Worked problems in designing a binder for the mannitol/fructose-specific phosphotransferase system IIA component

His102 is the most distinctive residue of this site. It sits in a target loop with Ser103, Met104, His105 and Met106, so an imidazole ring lies close to two flexible, greasy methionines. The target is the mannitol/fructose-specific phosphotransferase system IIA component from Bacillales, part of a bacterial sugar-uptake system. Around the loop stand the helix residues Arg142, Arg143, Phe145, Arg146, Tyr149 and Asp150, and on another side Arg87, Met90, Ser91 and Phe95. A binder here meets grease, aromatic rings and a good deal of positive charge.

The binder is a minibinder of 68 residues that folds as three helices. Helices 1 and 2 supply most of its contacts. The structures and verdicts here are all a prediction model's reading of the interface, not laboratory measurements, and whether any design really binds is unknown.

Target sequence: MAGHEIIQLNPFILEEDIQRIQHSITKIKKERSHIKLKNHLISLFDPHLFQQNIYLYDEFEIIRLIGDKMVQLGFIENGGIDDIIGRERMSSTSFNNVAVPHSMHMNALKSAISIVLNDKPVKWGNNSIQIIALIALNKDERRIFRDIYDSFIKILSEPENVYLLLKSKNYNGFINSLLSLMEV

Starting design, the baseline for the problems that follow: MSEEFEKRFEKFMVKILKVAKELKSKKGKEFVNSLAFYINLGVDEEYLDDYIEKVKKILKKIKEEDKK

What happens when Leu17Trp + Leu41Gln + Gly42Ala enter the binder together? In the baseline, Leu17 on helix 1 lies against target Arg87 and Met90. Leu41, at the end of helix 2, covers Met106, Phe145, Arg146 and Tyr149, and the backbone of Gly42, in the next loop, hydrogen-bonds to Arg146.

Prediction: the modelled interface deteriorates by a large margin, and the baseline stays. The model settles on no trustworthy pose, so the new contacts cannot be read. Polar Gln41 is probably a poor replacement for a greasy leucine in this pocket, but the three mutations cannot be separated.

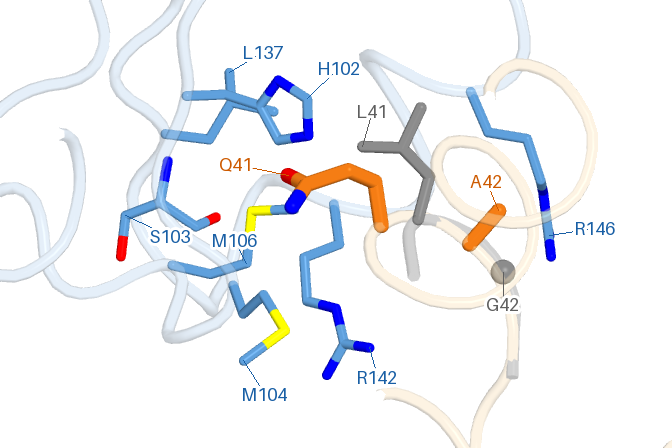
Leu41Gln and Gly42Ala, laid onto the earlier design's pose, near target Met104, Met106, Arg142 and Arg146; old side chains are gray, new ones orange and target residues blue. The close-ups each come from a single predicted structure, whose polar contacts are dashed; some don't hold up in repeat predictions, and the text doesn't count them.

How does Glu10His + Phe37Leu + Asn40Asp fare? Glu10 on helix 1 only grazes target Met104 and His105. Phe37, in the middle of helix 2, packs among His102, Met106, Ile135 and Tyr149. Asn40 hydrogen-bonds to the backbone of Met104 and rests on Met104 and Met106.

Prediction: this candidate plainly underperforms in silico, and the baseline is kept. The binder shifts. Leu37 now meets Phe95 and Val100, while Asp40 forms a salt bridge with Arg87 and a hydrogen bond with His102. Contacts from Lys26, Glu30 and Asn33 disappear. One likely factor is that leucine has no aromatic ring to offer the pocket Phe37 filled, though the mutations came as a set.

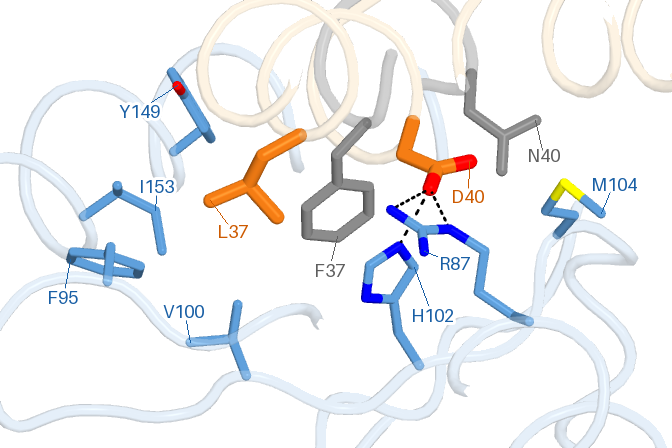
Phe37Leu and Asn40Asp with target Arg87, Phe95, His102, Met104 and Tyr149.

What does Tyr38Asp do on its own? Tyr38, on helix 2, spreads over target Ile25, Arg146 and Tyr149.

Prediction: the mutation is computed to be strongly unfavorable, so the baseline is unchanged. No reliable pose emerges. The likely reason is size: a short acidic side chain cannot cover the surface that the tyrosine covered.

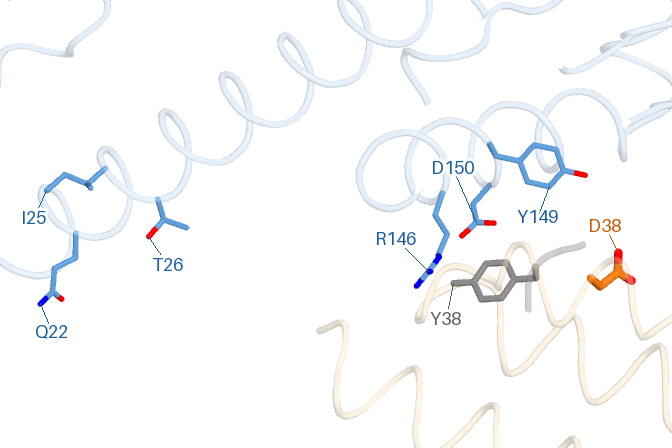
Tyr38Asp with target Ile25, Arg146, Tyr149 and Asp150.

Serine and threonine both carry a hydroxyl, so is Ser34Thr a harmless swap? Ser34, on helix 2, hydrogen-bonds to target Tyr149.

Prediction: the modelled interface deteriorates, plainly though not drastically, and Ser34 stays in the baseline. The pose is again too uncertain to read. Threonine's extra methyl group may be more bulk than this spot tolerates.

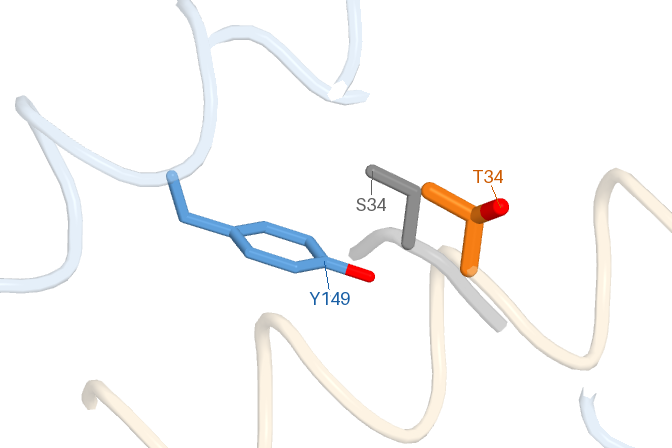
Ser34Thr with target Tyr149.

What is the effect of Leu17Gln + Asp44Phe + Ile62Leu? Leu17 lies against target Arg87 and Met90. Asp44, in the loop after helix 2, forms a salt bridge with Arg143. Ile62, on helix 3, has no steady contact with the target.

Prediction: the candidate falls far behind in silico, and the baseline stands. The model gives no dependable pose. Phe44 has no charge with which to answer Arg143, and that may contribute, but the share of each mutation is unknown.

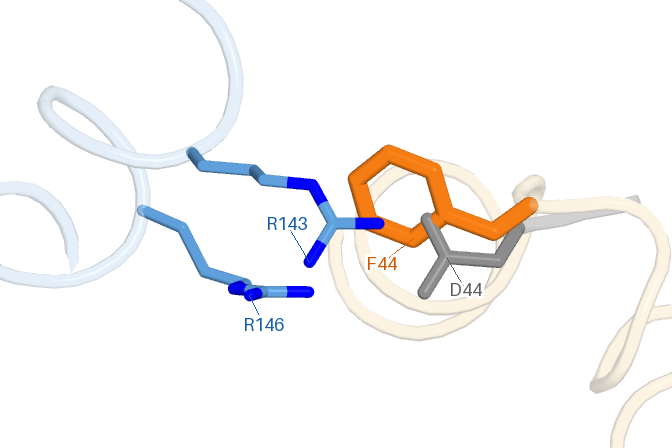
Asp44Phe, laid onto the earlier design's pose, with target Arg143 and Arg146.

How does the model judge Glu10Ser + Lys27Leu + Glu30Thr? Glu10 merely brushes target Met104 and His105, Lys27 on helix 2 makes no steady contact, and Glu30 on the same helix packs against Phe95.

Prediction: the set is computed to be highly unfavorable, and none of it is carried forward. No confident placement is available. The modest contacts of the old residues do not explain so large a drop.

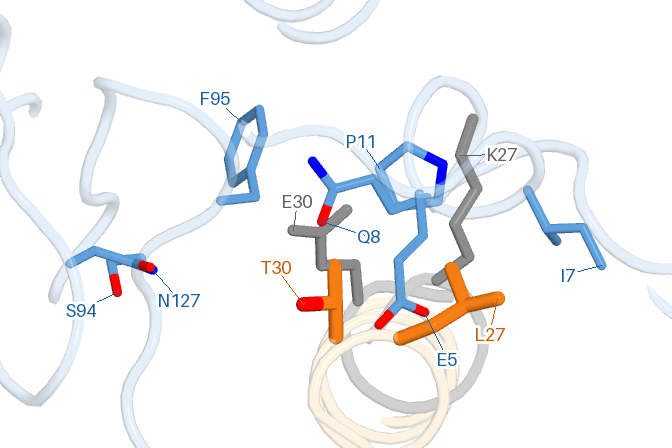
Glu30Thr and Lys27Leu with target Phe95, Ser94 and Asn127 among the residues drawn.

Does Ser34Thr behave differently when paired with Val43Leu? Ser34 again starts with its hydrogen bond to target Tyr149, while Val43, in the loop after helix 2, just reaches Arg142.

Prediction: the pair underperforms in silico by a plain margin, and the baseline remains. This time the pose can be read: Thr34 only skims Tyr149, without the hydrogen bond, and Leu43 touches Arg142 as lightly as valine did. Tyr38 and Leu41 both lose their packing on Arg146. Thr34 alone also scored worse, so it probably accounts for at least part of the loss; what Leu43 adds is unclear.

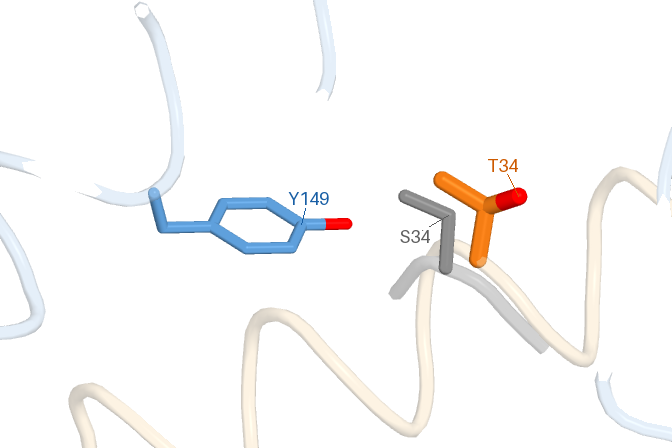
Ser34Thr, from the pair with Val43Leu, with target Tyr149.

What follows from Lys21Ile + Lys27Arg + Lys61Ser? Lys21, near the end of helix 1, sits at the edge of target Arg89, Met90 and Ser91. Lys27 has no steady contact, and Lys61 on helix 3 forms a salt bridge with Asp17.

Prediction: the modelled interface deteriorates sharply, and the baseline is retained. The pose is not trustworthy. Neutral Ser61 cannot keep a salt bridge with Asp17, which may be part of the cost, but nothing isolates it from the other two mutations.

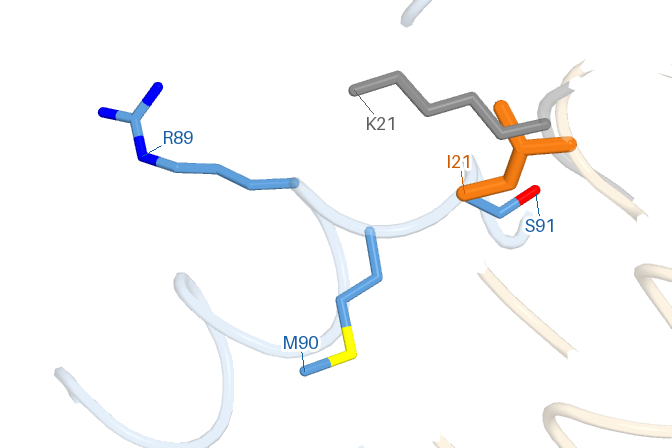
Lys21Ile, laid onto the earlier design's pose, with target Arg89, Met90 and Ser91.

What if Glu30Pro is the only mutation? Glu30 lies within helix 2 and packs on target Phe95.

Prediction: this is computed to be very unfavorable, and Glu30 stays. No steady pose results. Proline tends to disrupt helices, so the harm probably reaches beyond one contact to the helix that carries much of the interface.

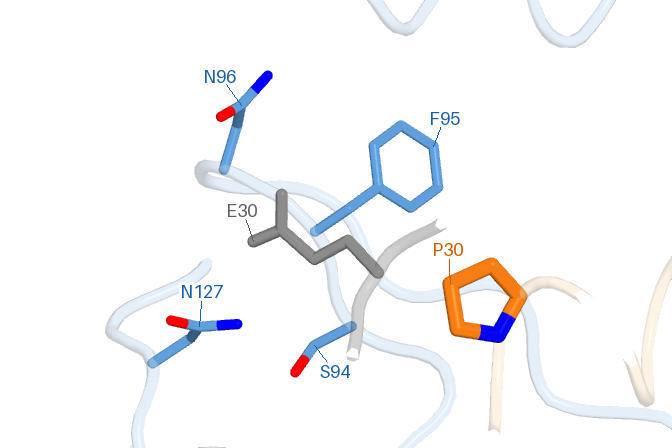
Glu30Pro, laid onto the earlier design's pose, with target Ser94, Phe95, Asn96 and Asn127.

How does Phe31Tyr + Asn40Leu compare? Phe31 on helix 2 packs against target Ile18. Asn40 hydrogen-bonds to the backbone of Met104 and also rests on Met104 and Met106.

Prediction: the candidate outperforms the baseline in silico by a clear margin and replaces it, so Tyr31 and Leu40 are carried forward. Tyr31 moves to Leu14. Leu40 keeps both methionines, and its backbone hydrogen-bonds to Arg142. The side-chain hydrogen bond of Asn40 is gone, as are Phe37's contact with Met106 and Gly42's with Arg146. A greasy leucine plausibly suits two methionines, although Tyr31 may share the credit.

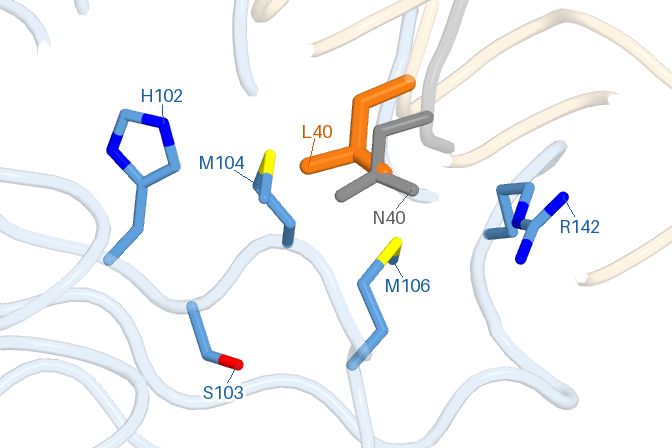
Asn40Leu with target His102, Ser103, Met104, Met106 and Arg142.

What does the new baseline make of Glu10Arg + Glu30His + Tyr38Lys? Glu10 grazes target Met104 and His105, and Glu30 packs on Phe95. Tyr38 now lies against Ile18 and Tyr149 and hydrogen-bonds to Gln22.

Prediction: the modelled interface improves clearly, and all three mutations join the baseline. Arg10 packs on His105 and hydrogen-bonds to it, His30 holds on to Phe95, and Lys38 rests on Tyr149 while forming a salt bridge with Asp150. The pose shifts, and Glu6 gives up its salt bridge with Lys139. The positive charge of Lys38 opposite Asp150 is a likely benefit, but the gain belongs to the set.

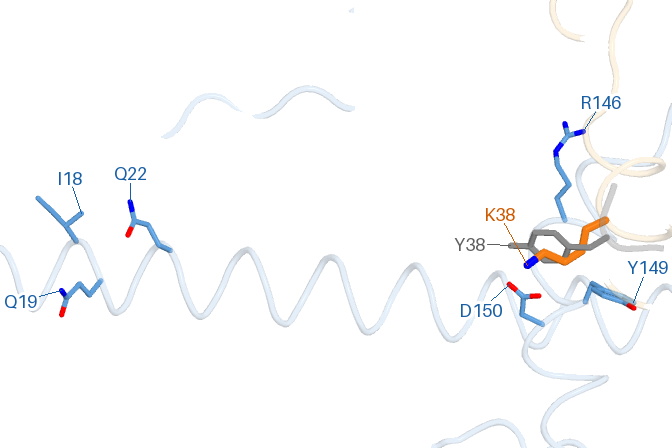
Tyr38Lys with target Gln22, Arg146, Tyr149 and Asp150.

Can removing bulk matter, as in Met13Ala? Met13, on helix 1, packs against target Met104.

Prediction: the mutation is computed to be favorable, by a plain margin, and Ala13 enters the baseline. Ala13 itself hardly reaches Met104, but Leu17 now packs there, Glu6 forms a salt bridge with Arg142, and Ser34 adds packing on Tyr149. In exchange, Arg10 loses its hydrogen bond to His105 and Asn33 its bond to Arg87. The smaller side chain may leave room for neighbors to settle closer.

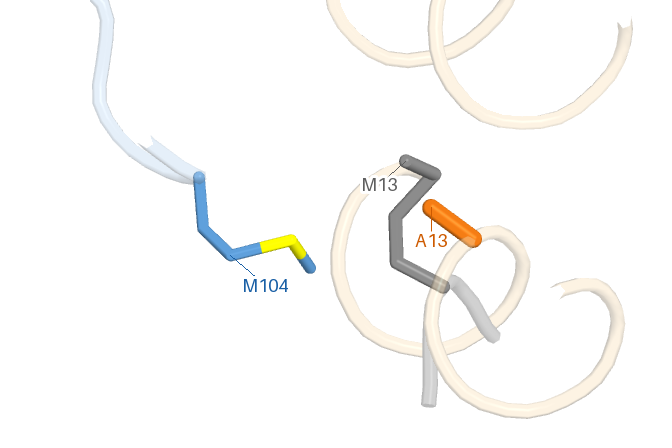
Met13Ala with target Met104.

What becomes of Leu17Ala + Lys21Gly + Asp44Thr? Leu17 now covers target Arg87, Met90 and Met104, Lys21 skirts Arg89, Met90 and Ser91, and Asp44 holds its salt bridge with Arg143.

Prediction: the candidate trails the baseline by a wide margin in silico and is set aside. Ala17 keeps Arg87 and Met90 but not Met104. The backbone of Gly21 hydrogen-bonds to Ser91, and Thr44 touches nothing steadily. Glu6 also loses Arg142, so two salt bridges to arginines are missing, a plausible though unisolated cost.

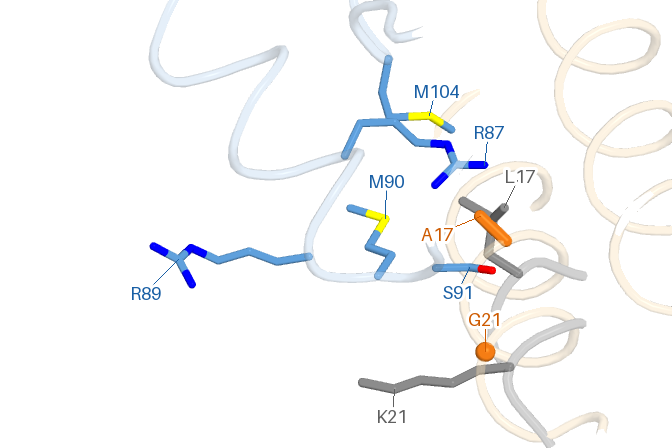
Leu17Ala and Lys21Gly with target Arg87, Met90, Ser91 and Met104.

How do three larger or longer side chains on helix 2 do, in Asn33Gln + Ser34Tyr + Leu40Lys? Asn33 hydrogen-bonds to target Ser91 and to the backbone of Ser92, Ser34 bonds to and packs on Tyr149, and Leu40 packs on Met104.

Prediction: the modelled interface deteriorates greatly, and the baseline holds. Yet many contacts look sound: Gln33 keeps both hydrogen bonds, Tyr34 packs on Tyr149 and bonds to Asp150, and Lys40 rests on Met104 while bonding to the backbone of Ser103. Glu6 loses Arg142 and Phe37 loses Met106, but the contacts do not fully explain the size of the fall.

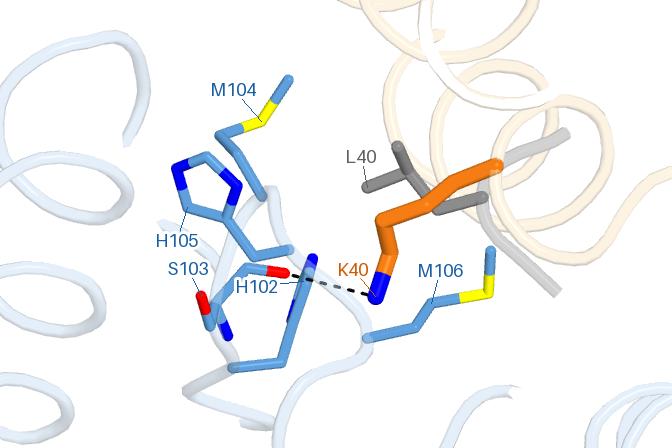
Leu40Lys, with the old binder laid onto the new pose, near target Ser103, Met104, His105 and Met106.

What does Tyr47Glu change? Tyr47, on helix 3, has no steady contact with the target.

Prediction: the candidate is computed to be neutral, level with the baseline, and is not adopted. Glu47 makes no steady contact either, which fits the lack of effect.

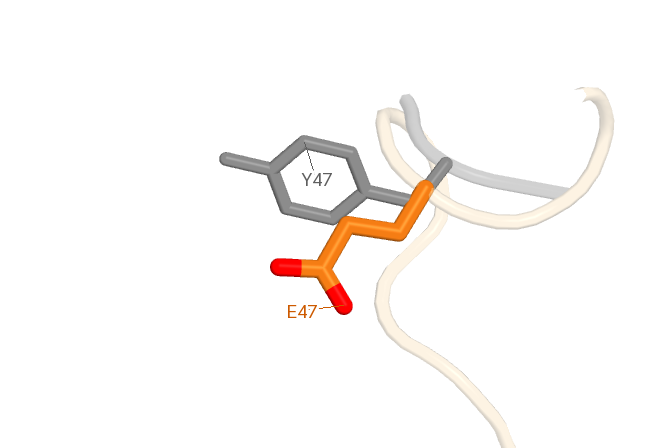
Tyr47Glu, with no target residue close enough to be drawn.

What is the verdict on Asn33Thr + Phe37Gln? Asn33 hydrogen-bonds to target Ser91 and to the backbone of Ser92. Phe37 packs among His102, Met106, Ile135, Phe145 and Tyr149.

Prediction: the pair is computed to be severely unfavorable, and the baseline keeps both original residues. The model offers no pose to rely on. Gln37 is polar and has no ring, so it is probably a poor filler for this largely greasy, aromatic pocket, but Thr33 may also contribute.

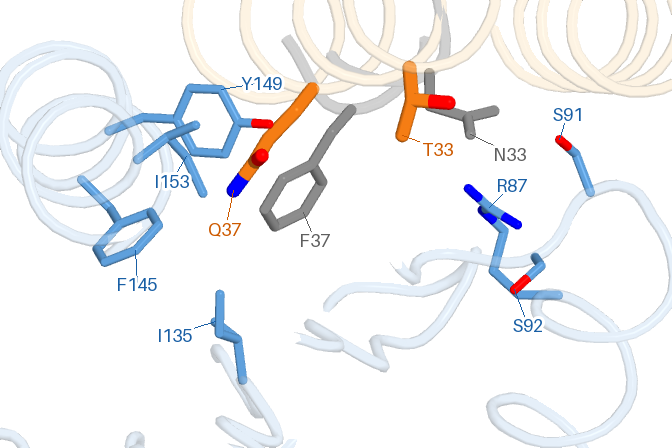
Phe37Gln and Asn33Thr, laid onto the earlier design's pose, with target Ser91, Ile135, Phe145 and Tyr149.

Does Gly42Asp, which puts a negative charge beside an arginine, help? Gly42's backbone hydrogen-bonds to target Arg146.

Prediction: the mutation plainly underperforms in silico, and Gly42 stays. Asp42 does form a salt bridge with Arg146 and packs on it, while Leu41 gains Met106 and Arg142. These contacts look richer, so they do not explain the worse result.

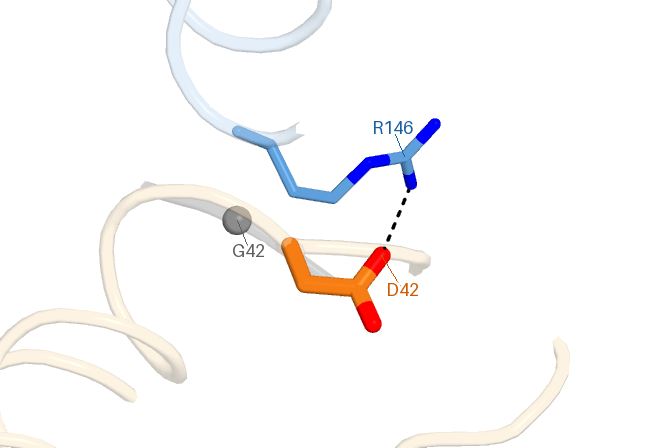
Gly42Asp, with the old binder laid onto the new pose, near target Arg146.

Can a nearby aromatic ring make up for a smaller residue, as in Leu17Ala + Lys18Tyr? Leu17 packs on target Arg87, Met90 and Met104, while Lys18, beside it on helix 1, has no steady contact.

Prediction: the modelled interface deteriorates by a large margin, and the baseline is unchanged. Ala17 reaches only Met90, where Tyr18 also packs, and Phe37 loses Met106. Alanine is probably too small to do leucine's work here, and Tyr18 does not make up the difference.

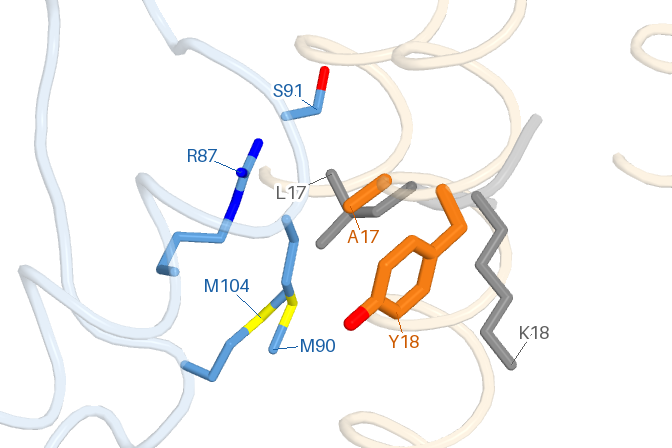
Leu17Ala and Lys18Tyr with target Arg87, Met90, Ser91 and Met104.

The overall best is therefore the baseline reached with Met13Ala. It also carries Glu10Arg, Glu30His, Phe31Tyr, Tyr38Lys and Asn40Leu, and it is predicted to be far better than the starting design.

Final design: MSEEFEKRFRKFAVKILKVAKELKSKKGKHYVNSLAFKILLGVDEEYLDDYIEKVKKILKKIKEEDKK

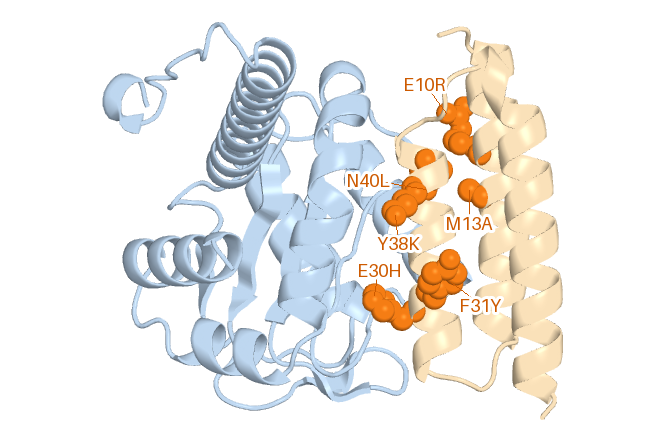
The whole final complex, with the target pale blue, the binder pale orange, and the side chains that differ from the start shown as orange spheres.

What does this target want from a binder? The predictions favor a greasy core on helices 1 and 2. Position 17 favors leucine over Arg87, Met90 and Met104; tryptophan, glutamine and alanine all coincide with large losses, though always alongside other mutations. Position 37 favors phenylalanine among His102, Met106, Ile135, Phe145 and Tyr149, since the sets carrying leucine or glutamine do worse. Leucine also looks suitable at 41, and at 40 over Met104, where sets with aspartate or lysine fall behind. Position 13 favors small alanine, a result seen in isolation.

Around that core, the predictions favor matched polar groups. Position 34 wants a small serine beside Tyr149; threonine is worse even alone. Asn33 serves Ser91 and Ser92, Asp44 pairs with Arg143, and Glu6 pairs with Lys139 and Arg142. At 38, lysine can meet Tyr149 and Asp150, whereas aspartate alone is strongly unfavorable. Arg10 by His105 and His30 by Phe95 arrive in the same favorable set as Lys38, so their separate worth is uncertain. Gly42 is best left alone, and proline is best kept out of helix 2 at position 30. Added contacts are no guarantee: Asp42 gains a salt bridge and is still predicted to be worse.